Engineer: The target is a bacterial IraD/Gp25-like domain-containing protein, and the site spans a loop, a helix and neighbouring strands.

Target sequence: MDSARVYGRGMAFPPRVGADGRIAWSEGEPNVREAIRIVLSTEPGERLRLPAFGAGLRRFLFEPNTLATHTLIRQTIAEALKRWEPRIQVEAVEVQVDEADAESALATITYRLVATQVQERVSLRVGVSA

Starting antibody Fv: VH: EVQLQQSGAELVKPGASVKISCKASGYTSTYDYINWVKQSRGKSLEWIGYIATGTGNTNYNQRFKGKATLTVDKSSSTAYIQLNSLTSEDSAVYYCARADYLSPGILMYWGQGTSVTVSS VL: DIVMTQTTSSLSASLGDRVTISCRASQDIFSLLNWYQQKPDGTVKLLLYYASKLQSGVPSRFSGSGSGTDYSLTISNLEPEDIATYYCQQHYDLPLTFGGGTKLEIK

Co-folded model of the target and the binder:
Amino acid sequence: MDSARVYGRGMAFPPRVGADGRIAWSEGEPNVREAIRIVLSTEPGERLRLPAFGAGLRRFLFEPNTLATHTLIRQTIAEALKRWEPRIQVEAVEVQVDEADAESALATITYRLVATQVQERVSLRVGVSA
Amino acid sequence: EVQLQQSGAELVKPGASVKISCKASGYTSTYDYINWVKQSRGKSLEWIGYIATGTGNTNYNQRFKGKATLTVDKSSSTAYIQLNSLTSEDSAVYYCARADYLSPGILMYWGQGTSVTVSS
Amino acid sequence: DIVMTQTTSSLSASLGDRVTISCRASQDIFSLLNWYQQKPDGTVKLLLYYASKLQSGVPSRFSGSGSGTDYSLTISNLEPEDIATYYCQQHYDLPLTFGGGTKLEIK
Repeated sequence: MDSARVYGRGMAFPPRVGADGRIAWSEGEPNVREAIRIVLSTEPGERLRLPAFGAGLRRFLFEPNTLATHTLIRQTIAEALKRWEPRIQVEAVEVQVDEADAESALATITYRLVATQVQERVSLRVGVSA
Repeated sequence: EVQLQQSGAELVKPGASVKISCKASGYTSTYDYINWVKQSRGKSLEWIGYIATGTGNTNYNQRFKGKATLTVDKSSSTAYIQLNSLTSEDSAVYYCARADYLSPGILMYWGQGTSVTVSS
Repeated sequence: DIVMTQTTSSLSASLGDRVTISCRASQDIFSLLNWYQQKPDGTVKLLLYYASKLQSGVPSRFSGSGSGTDYSLTISNLEPEDIATYYCQQHYDLPLTFGGGTKLEIK
């Protein structure tokens, strides 16, 4: 399927894409920050037209909140964003126990926008076992 | 090749503080982890903590909370450990060691070590 | 804390020998184990990570094995520069912890 013409949602990712993606919408492309959250909150198989899409972070729900699990989370996030968000270069992914919630790991992604070279950060929680 | 150069040996009095530097060279690395490890004379290695050089975020071994403070100066590619309220039990060689940002527990490159001697 | 135990604190061997150094964890660490060499001058270097993966620049006479709680480092064809103390270290969970070390001496 030609992803440039059809993409499963109105907020898509590739350059100009989009179903027309429009982020910031003035340029027709989706907001990069929103796209990152969509990639990282999506499980493979959730998008019928693009079943490989997503990071699959829910697979960690039953893993202990250890350094080993955090390392897998870091790698999974970095790989998913490299594959699915070409407008950024991931520079670091940090993962630590969320001190307020032993069943969460807090992931912080530092990235650089390829077009502008501006550095930004975004954080999300990944569910794990206490 | 990455090299880590630590500051020189310290001889200090009980109750004082000391600050050890660890400067990376060989190429620029903005997004790694610097680990600190203590080795008392004739003993094994003891992990103190690490700092993410890109953000300054730290993780400490509980035994060293209040004793050690890790910081980083990104502009000079230098990490620091400050040791407070020194006693004779703090006499040791202190190493810094670099890990990449995806695997902070694999200590790939080590500094030469800094000897700290606390004398009365 | 995960306790790492190296029961042999000192080991003597002859040049050319095959030497095995053991390391035991107090729980399963899922092969998340590194080996380090500390030379007599204090210089430390990583030899192996993930129990068996050889770090770049390390001679192939070094190898690692094990799983679960039991791991070992093997040095085949022992050479003079192998005089050192060898440490295992787990990275399954924080705090990172090291074994007590095994000092290798050559007869």

Analyst: All structures and binding effects here are inferred by computation, not measured. Numbering is sequential along each chain; H: and L: mark the heavy and light chains, and target residues have no prefix. Initially, the light chain meets T66, L67 and A68, while the heavy chain covers helix residue R74 and the strand around E91, A92 and E94.

Engineer: What does H:A52S + H:N57Y + H:P104Q do?

Analyst: Predicted binding is essentially unchanged, so the starting design remains the parent sequence, our running best. In CDR-H2, H:S52 gains a hydrogen bond to E94, while H:Y57 bonds to Q96 instead of E94. In CDR-H3, H:Q104 exchanges proline's packing against R74 for a hydrogen bond and reaches L67. Losses elsewhere, including H:Y101 against E91, may offset the gains.

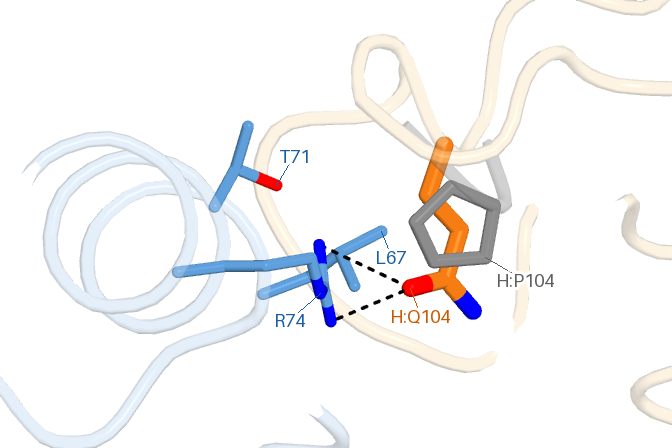
H:P104Q, with the old side chain gray, the new one orange, and target residues L67, T71 and R74 blue. Here and below, any dashes link polar atoms that lie close in one sampled model; some don't hold up in repeat predictions, and the text doesn't count them.

Engineer: And H:N57S?

Analyst: It is predicted to be neutral and is not kept. Serine preserves asparagine's hydrogen bond to E94, so a small hydroxyl seems sufficient beside this carboxylate.

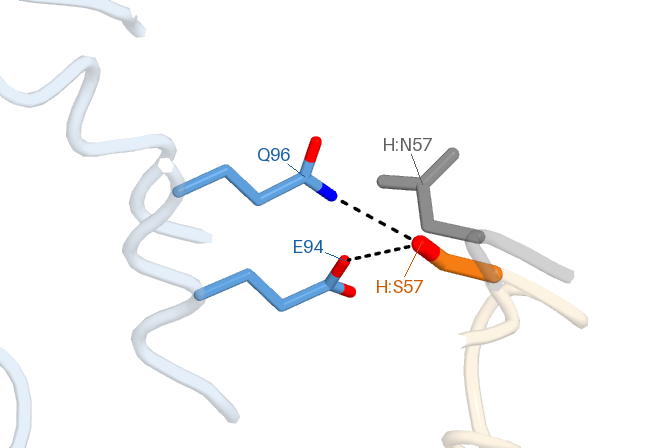
H:N57S beside target residues E94 and Q96.

Engineer: How does H:Y50P + L:Y92F fare?

Analyst: It comes out far behind in the prediction and is dropped. In the parent sequence, H:Y50 grazes L67 and R74, while L:Y92 in CDR-L3 rests against T66 and A68 and bonds backbone to backbone with L67 and A68. The variant cannot be placed reliably, so contacts cannot explain the loss.

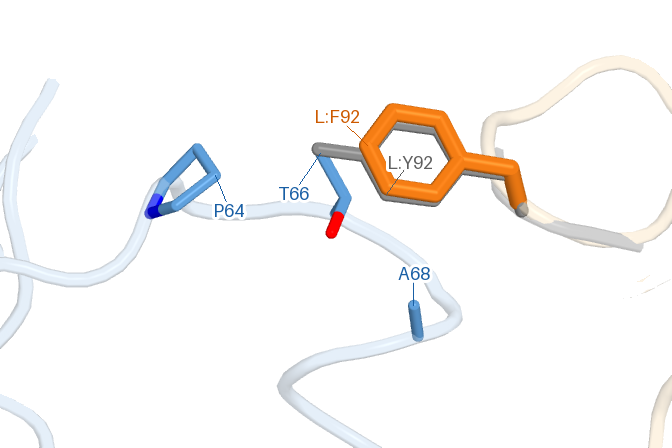
L:Y92F laid onto the earlier pose, near target residues P64, T66 and A68.

Engineer: What about H:A52N?

Analyst: Predicted affinity is higher, and this becomes the parent sequence. Alanine hardly reaches E94, whereas the longer, polar asparagine settles against it. H:N57 also closes on E94, and H:L102 on A78. This snugger fit plausibly outweighs losing H:Y31's contact with T110 and H:G54's backbone bond to R121.

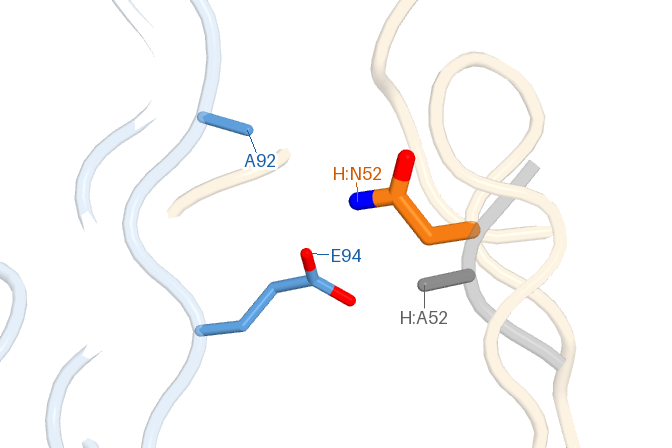
H:A52N with target residues A92 and E94.

Engineer: What happens with H:Y101H + H:P104T + L:Y92F?

Analyst: Predicted binding is greatly reduced, so the parent sequence stays. H:Y101 in CDR-H3 lies against E91 and A92, which the smaller histidine only brushes. H:T104 hydrogen-bonds to R74 in place of proline's packing, L:F92 loses the backbone bond to L67, and H:L102 leaves Q75 and A78. Several regions loosen, and no single substitution can be blamed.

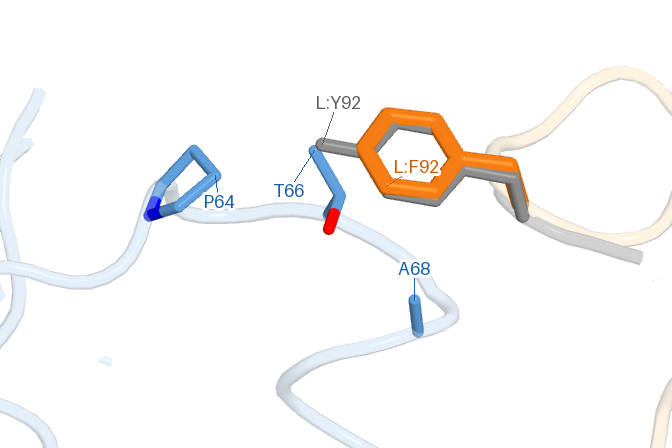
L:Y92F beside target residues P64, T66 and A68.

Engineer: And H:Y31L + L:Y92A?

Analyst: The predicted effect is strongly negative, and the pair is discarded. H:Y31 in CDR-H1 covers E91 and A92 and hydrogen-bonds to Q119. Leucine lacks its hydroxyl, and alanine removes the L:Y92 ring beside T66 and A68. Either loss could matter, but there is no dependable model of this complex.

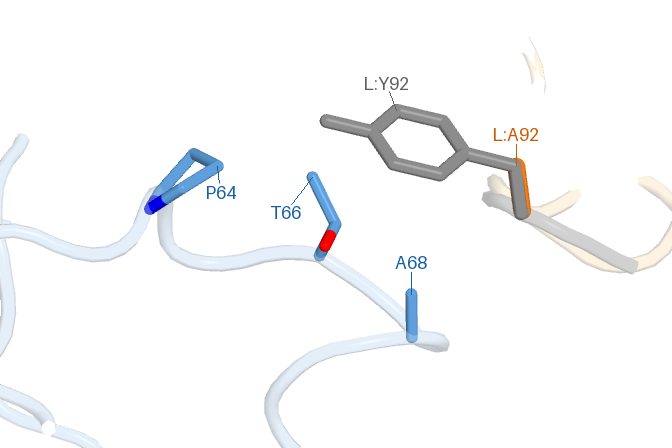
L:Y92A laid onto the earlier pose, near target residues P64, T66 and A68.

Engineer: What does H:G54L do?

Analyst: Predicted affinity is about level, so it is not adopted. Glycine makes no lasting contact here, while leucine extends from CDR-H2 to E91 and T110. However, H:Y31 loses its hold on A92 and Q119, suggesting that these bulky residues compete for one patch.

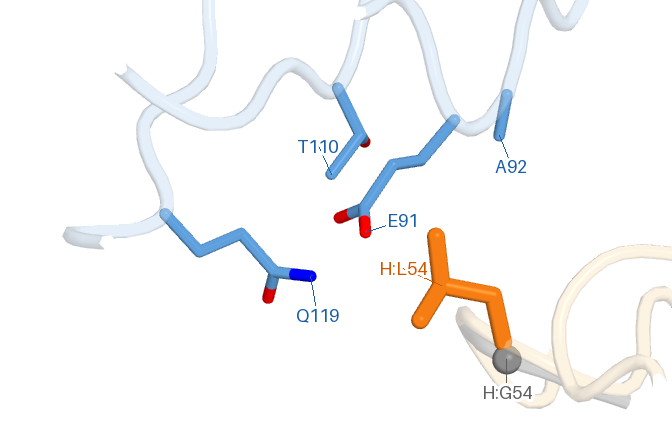
H:G54L among target residues E91, A92, T110 and Q119.

Engineer: How about H:Y101M + L:Y92F?

Analyst: The pair is predicted to be deleterious and is set aside. Methionine keeps tyrosine's packing against E91 and A92, but H:L102 loses its contacts with R74, Q75 and A78. L:F92 again lacks the backbone bond to L67. The L:Y92 hydroxyl may help position its loop, though this variant does not isolate that effect.

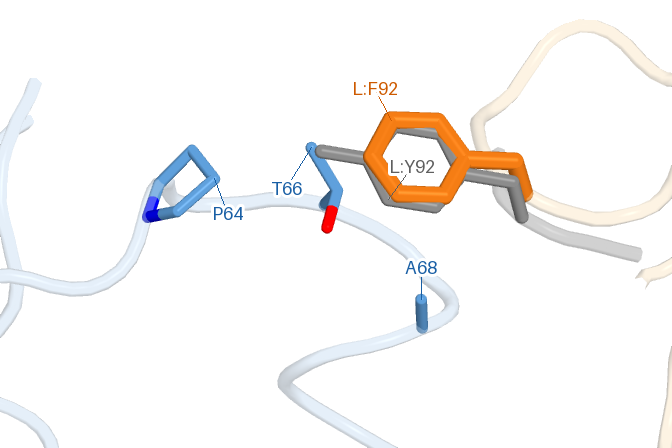
L:Y92F with target residues P64, T66 and A68.

Engineer: And H:N57S + H:Y101W + L:F30K?

Analyst: This variant comes out ahead in the prediction, and all three substitutions carry forward. Tryptophan extends tyrosine's coverage of E91 and A92 to V93 and hydrogen-bonds to the E91 backbone, while its own backbone bonds to R74. H:S57 keeps the bond to E94, and L:K30, like the phenylalanine before it, makes no stable contact. A broad ring with an NH donor plausibly suits this strand, but its contribution is not isolated.

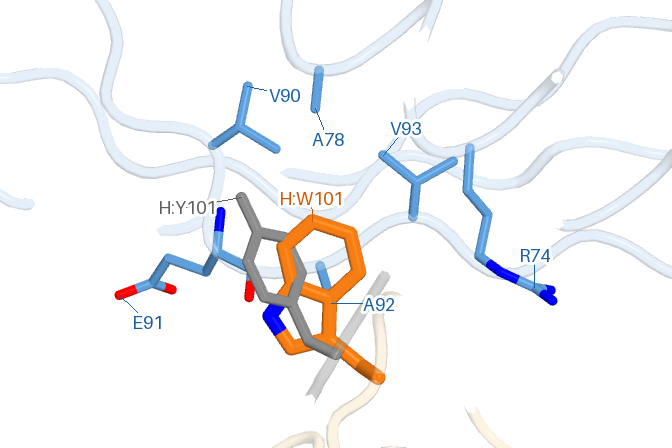
H:Y101W among target residues R74, A78, V90, E91, A92 and V93.

Engineer: What about L:H91L?

Analyst: The predicted effect is neutral, leaving the parent sequence as it is. Both side chains merely skim L67 and A68, so leucine's hydrophobicity apparently adds little.

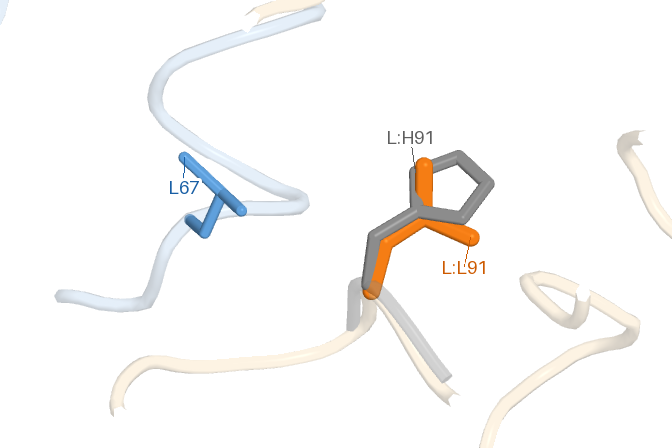
L:H91L near target residue L67.

Engineer: How does H:Y31G + H:G54L fare?

Analyst: Predicted binding is improved, giving a new parent sequence. Tyrosine's packing and its bond to Q119 disappear, but H:G31 bonds backbone to backbone with E91. H:L54 takes over E91 and T110, H:T30 meets E91, and H:W101 trades its hydrogen bonds for contact with A78 and V90. Since H:G54L alone is neutral in an earlier background, removing the ring may make room for leucine and let CDR-H1 approach. H:Y31G is not tested alone.

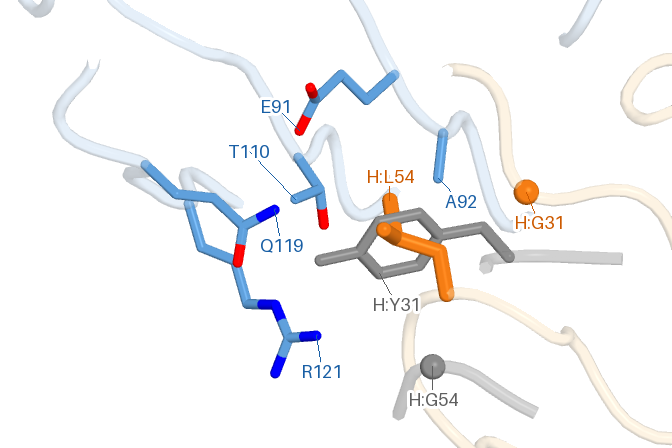
H:Y31G + H:G54L with target residues E91, A92, T110, Q119 and R121.

Engineer: What happens with H:T30I + H:N52I + H:S57G?

Analyst: Predicted affinity is much lower, and none is kept. H:I52 presses against E94, which asparagine now only grazes, while H:G57 forfeits serine's hydrogen bond to it. Replacing a carboxylate's polar neighbours this way is probably costly. H:I30 also makes weaker contact with E91 than threonine does, and H:G31 and H:L54 lose their hold there.

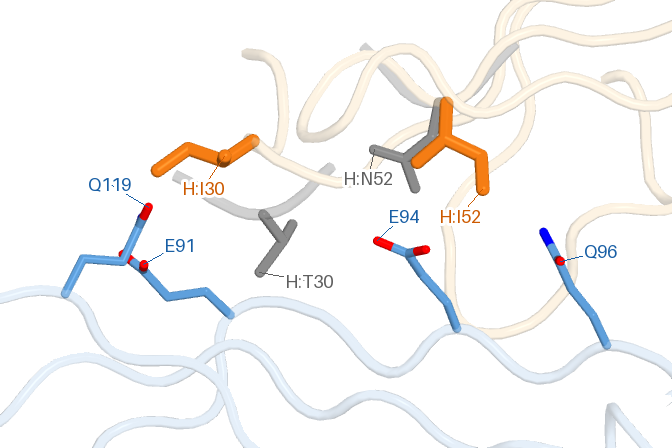
H:T30I + H:N52I, with the old binder laid onto the new pose, near target residues E91, E94, Q96 and Q119.

Engineer: And H:T55S + L:Y50Q + L:Y92K?

Analyst: It falls far behind in the prediction, so the parent sequence stands. H:S55 still bonds to E94 but lacks threonine's packing, and L:Q50 loses a faint contact with Q75. L:K92 retains the backbone bonds without replacing the ring's fit against T66 and A68. H:T30, H:G31 and H:L54 also disengage from E91. The surviving hydrogen bonds seem unable to compensate.

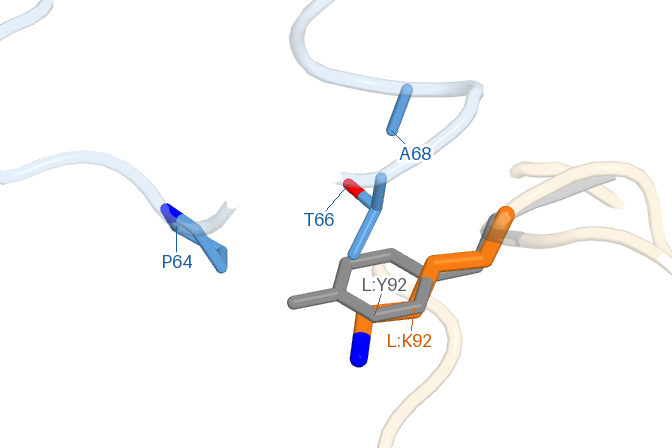
L:Y92K beside target residues P64, T66 and A68.

Engineer: What does H:L54G + H:T55Y do?

Analyst: It is predicted to be strongly deleterious and is dropped. Glycine gives up leucine's contacts with E91 and T110 for a backbone bond to R121. Tyrosine spreads over E94, T108 and R121 but loses threonine's hydrogen bond to E94. CDR-H1 also releases E91, and framework residue H:K74 nears R121, where like charges may repel.

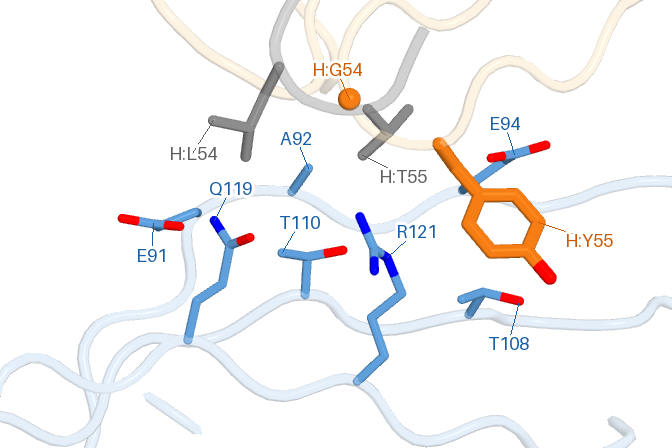
H:L54G + H:T55Y among target residues including E91, E94, T108, T110 and R121.

Engineer: Which design is best overall?

Analyst: The one carrying H:Y31G + H:A52N + H:G54L + H:N57S + H:Y101W + L:F30K. Its predicted affinity is far higher than the starting design's, and its interface is confidently modelled.

Final sequence: VH: EVQLQQSGAELVKPGASVKISCKASGYTSTGDYINWVKQSRGKSLEWIGYINTLTGSTNYNQRFKGKATLTVDKSSSTAYIQLNSLTSEDSAVYYCARADWLSPGILMYWGQGTSVTVSS VL: DIVMTQTTSSLSASLGDRVTISCRASQDIKSLLNWYQQKPDGTVKLLLYYASKLQSGVPSRFSGSGSGTDYSLTISNLEPEDIATYYCQQHYDLPLTFGGGTKLEIK

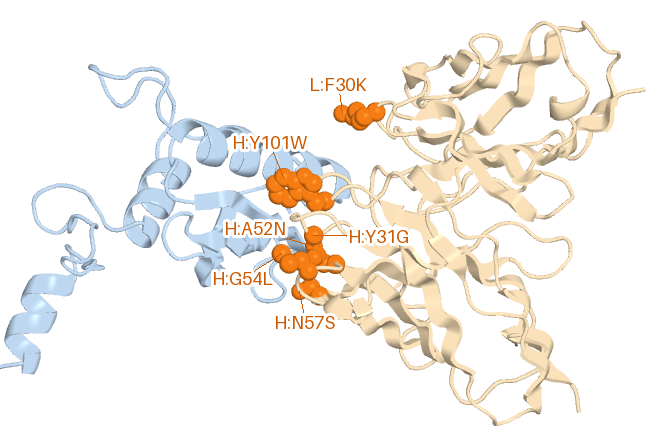
The final complex, with the target pale blue, the binder pale orange and side chains that differ from the start as orange spheres.

Engineer: What does this target want from a binder?

Analyst: Around E91, the predictions favor a broad aromatic at H:W101 and a tiny H:G31 paired with hydrophobic H:L54. Around E94, they favor compact polar residues: H:N52, H:T55 and H:S57. Nonpolar H:L102 and H:P104 cover the helix near R74, while L:Y92 supplies a ring and backbone bonds along T66 to A68, supported by L:D93 and L:L94.

The predictions disfavor variants that replace L:Y92, shrink H:Y101, introduce H:Y50P or strip hydrogen bonds from E94 without replacement. Each of those warnings comes from combined substitutions, so the individual costs remain uncertain.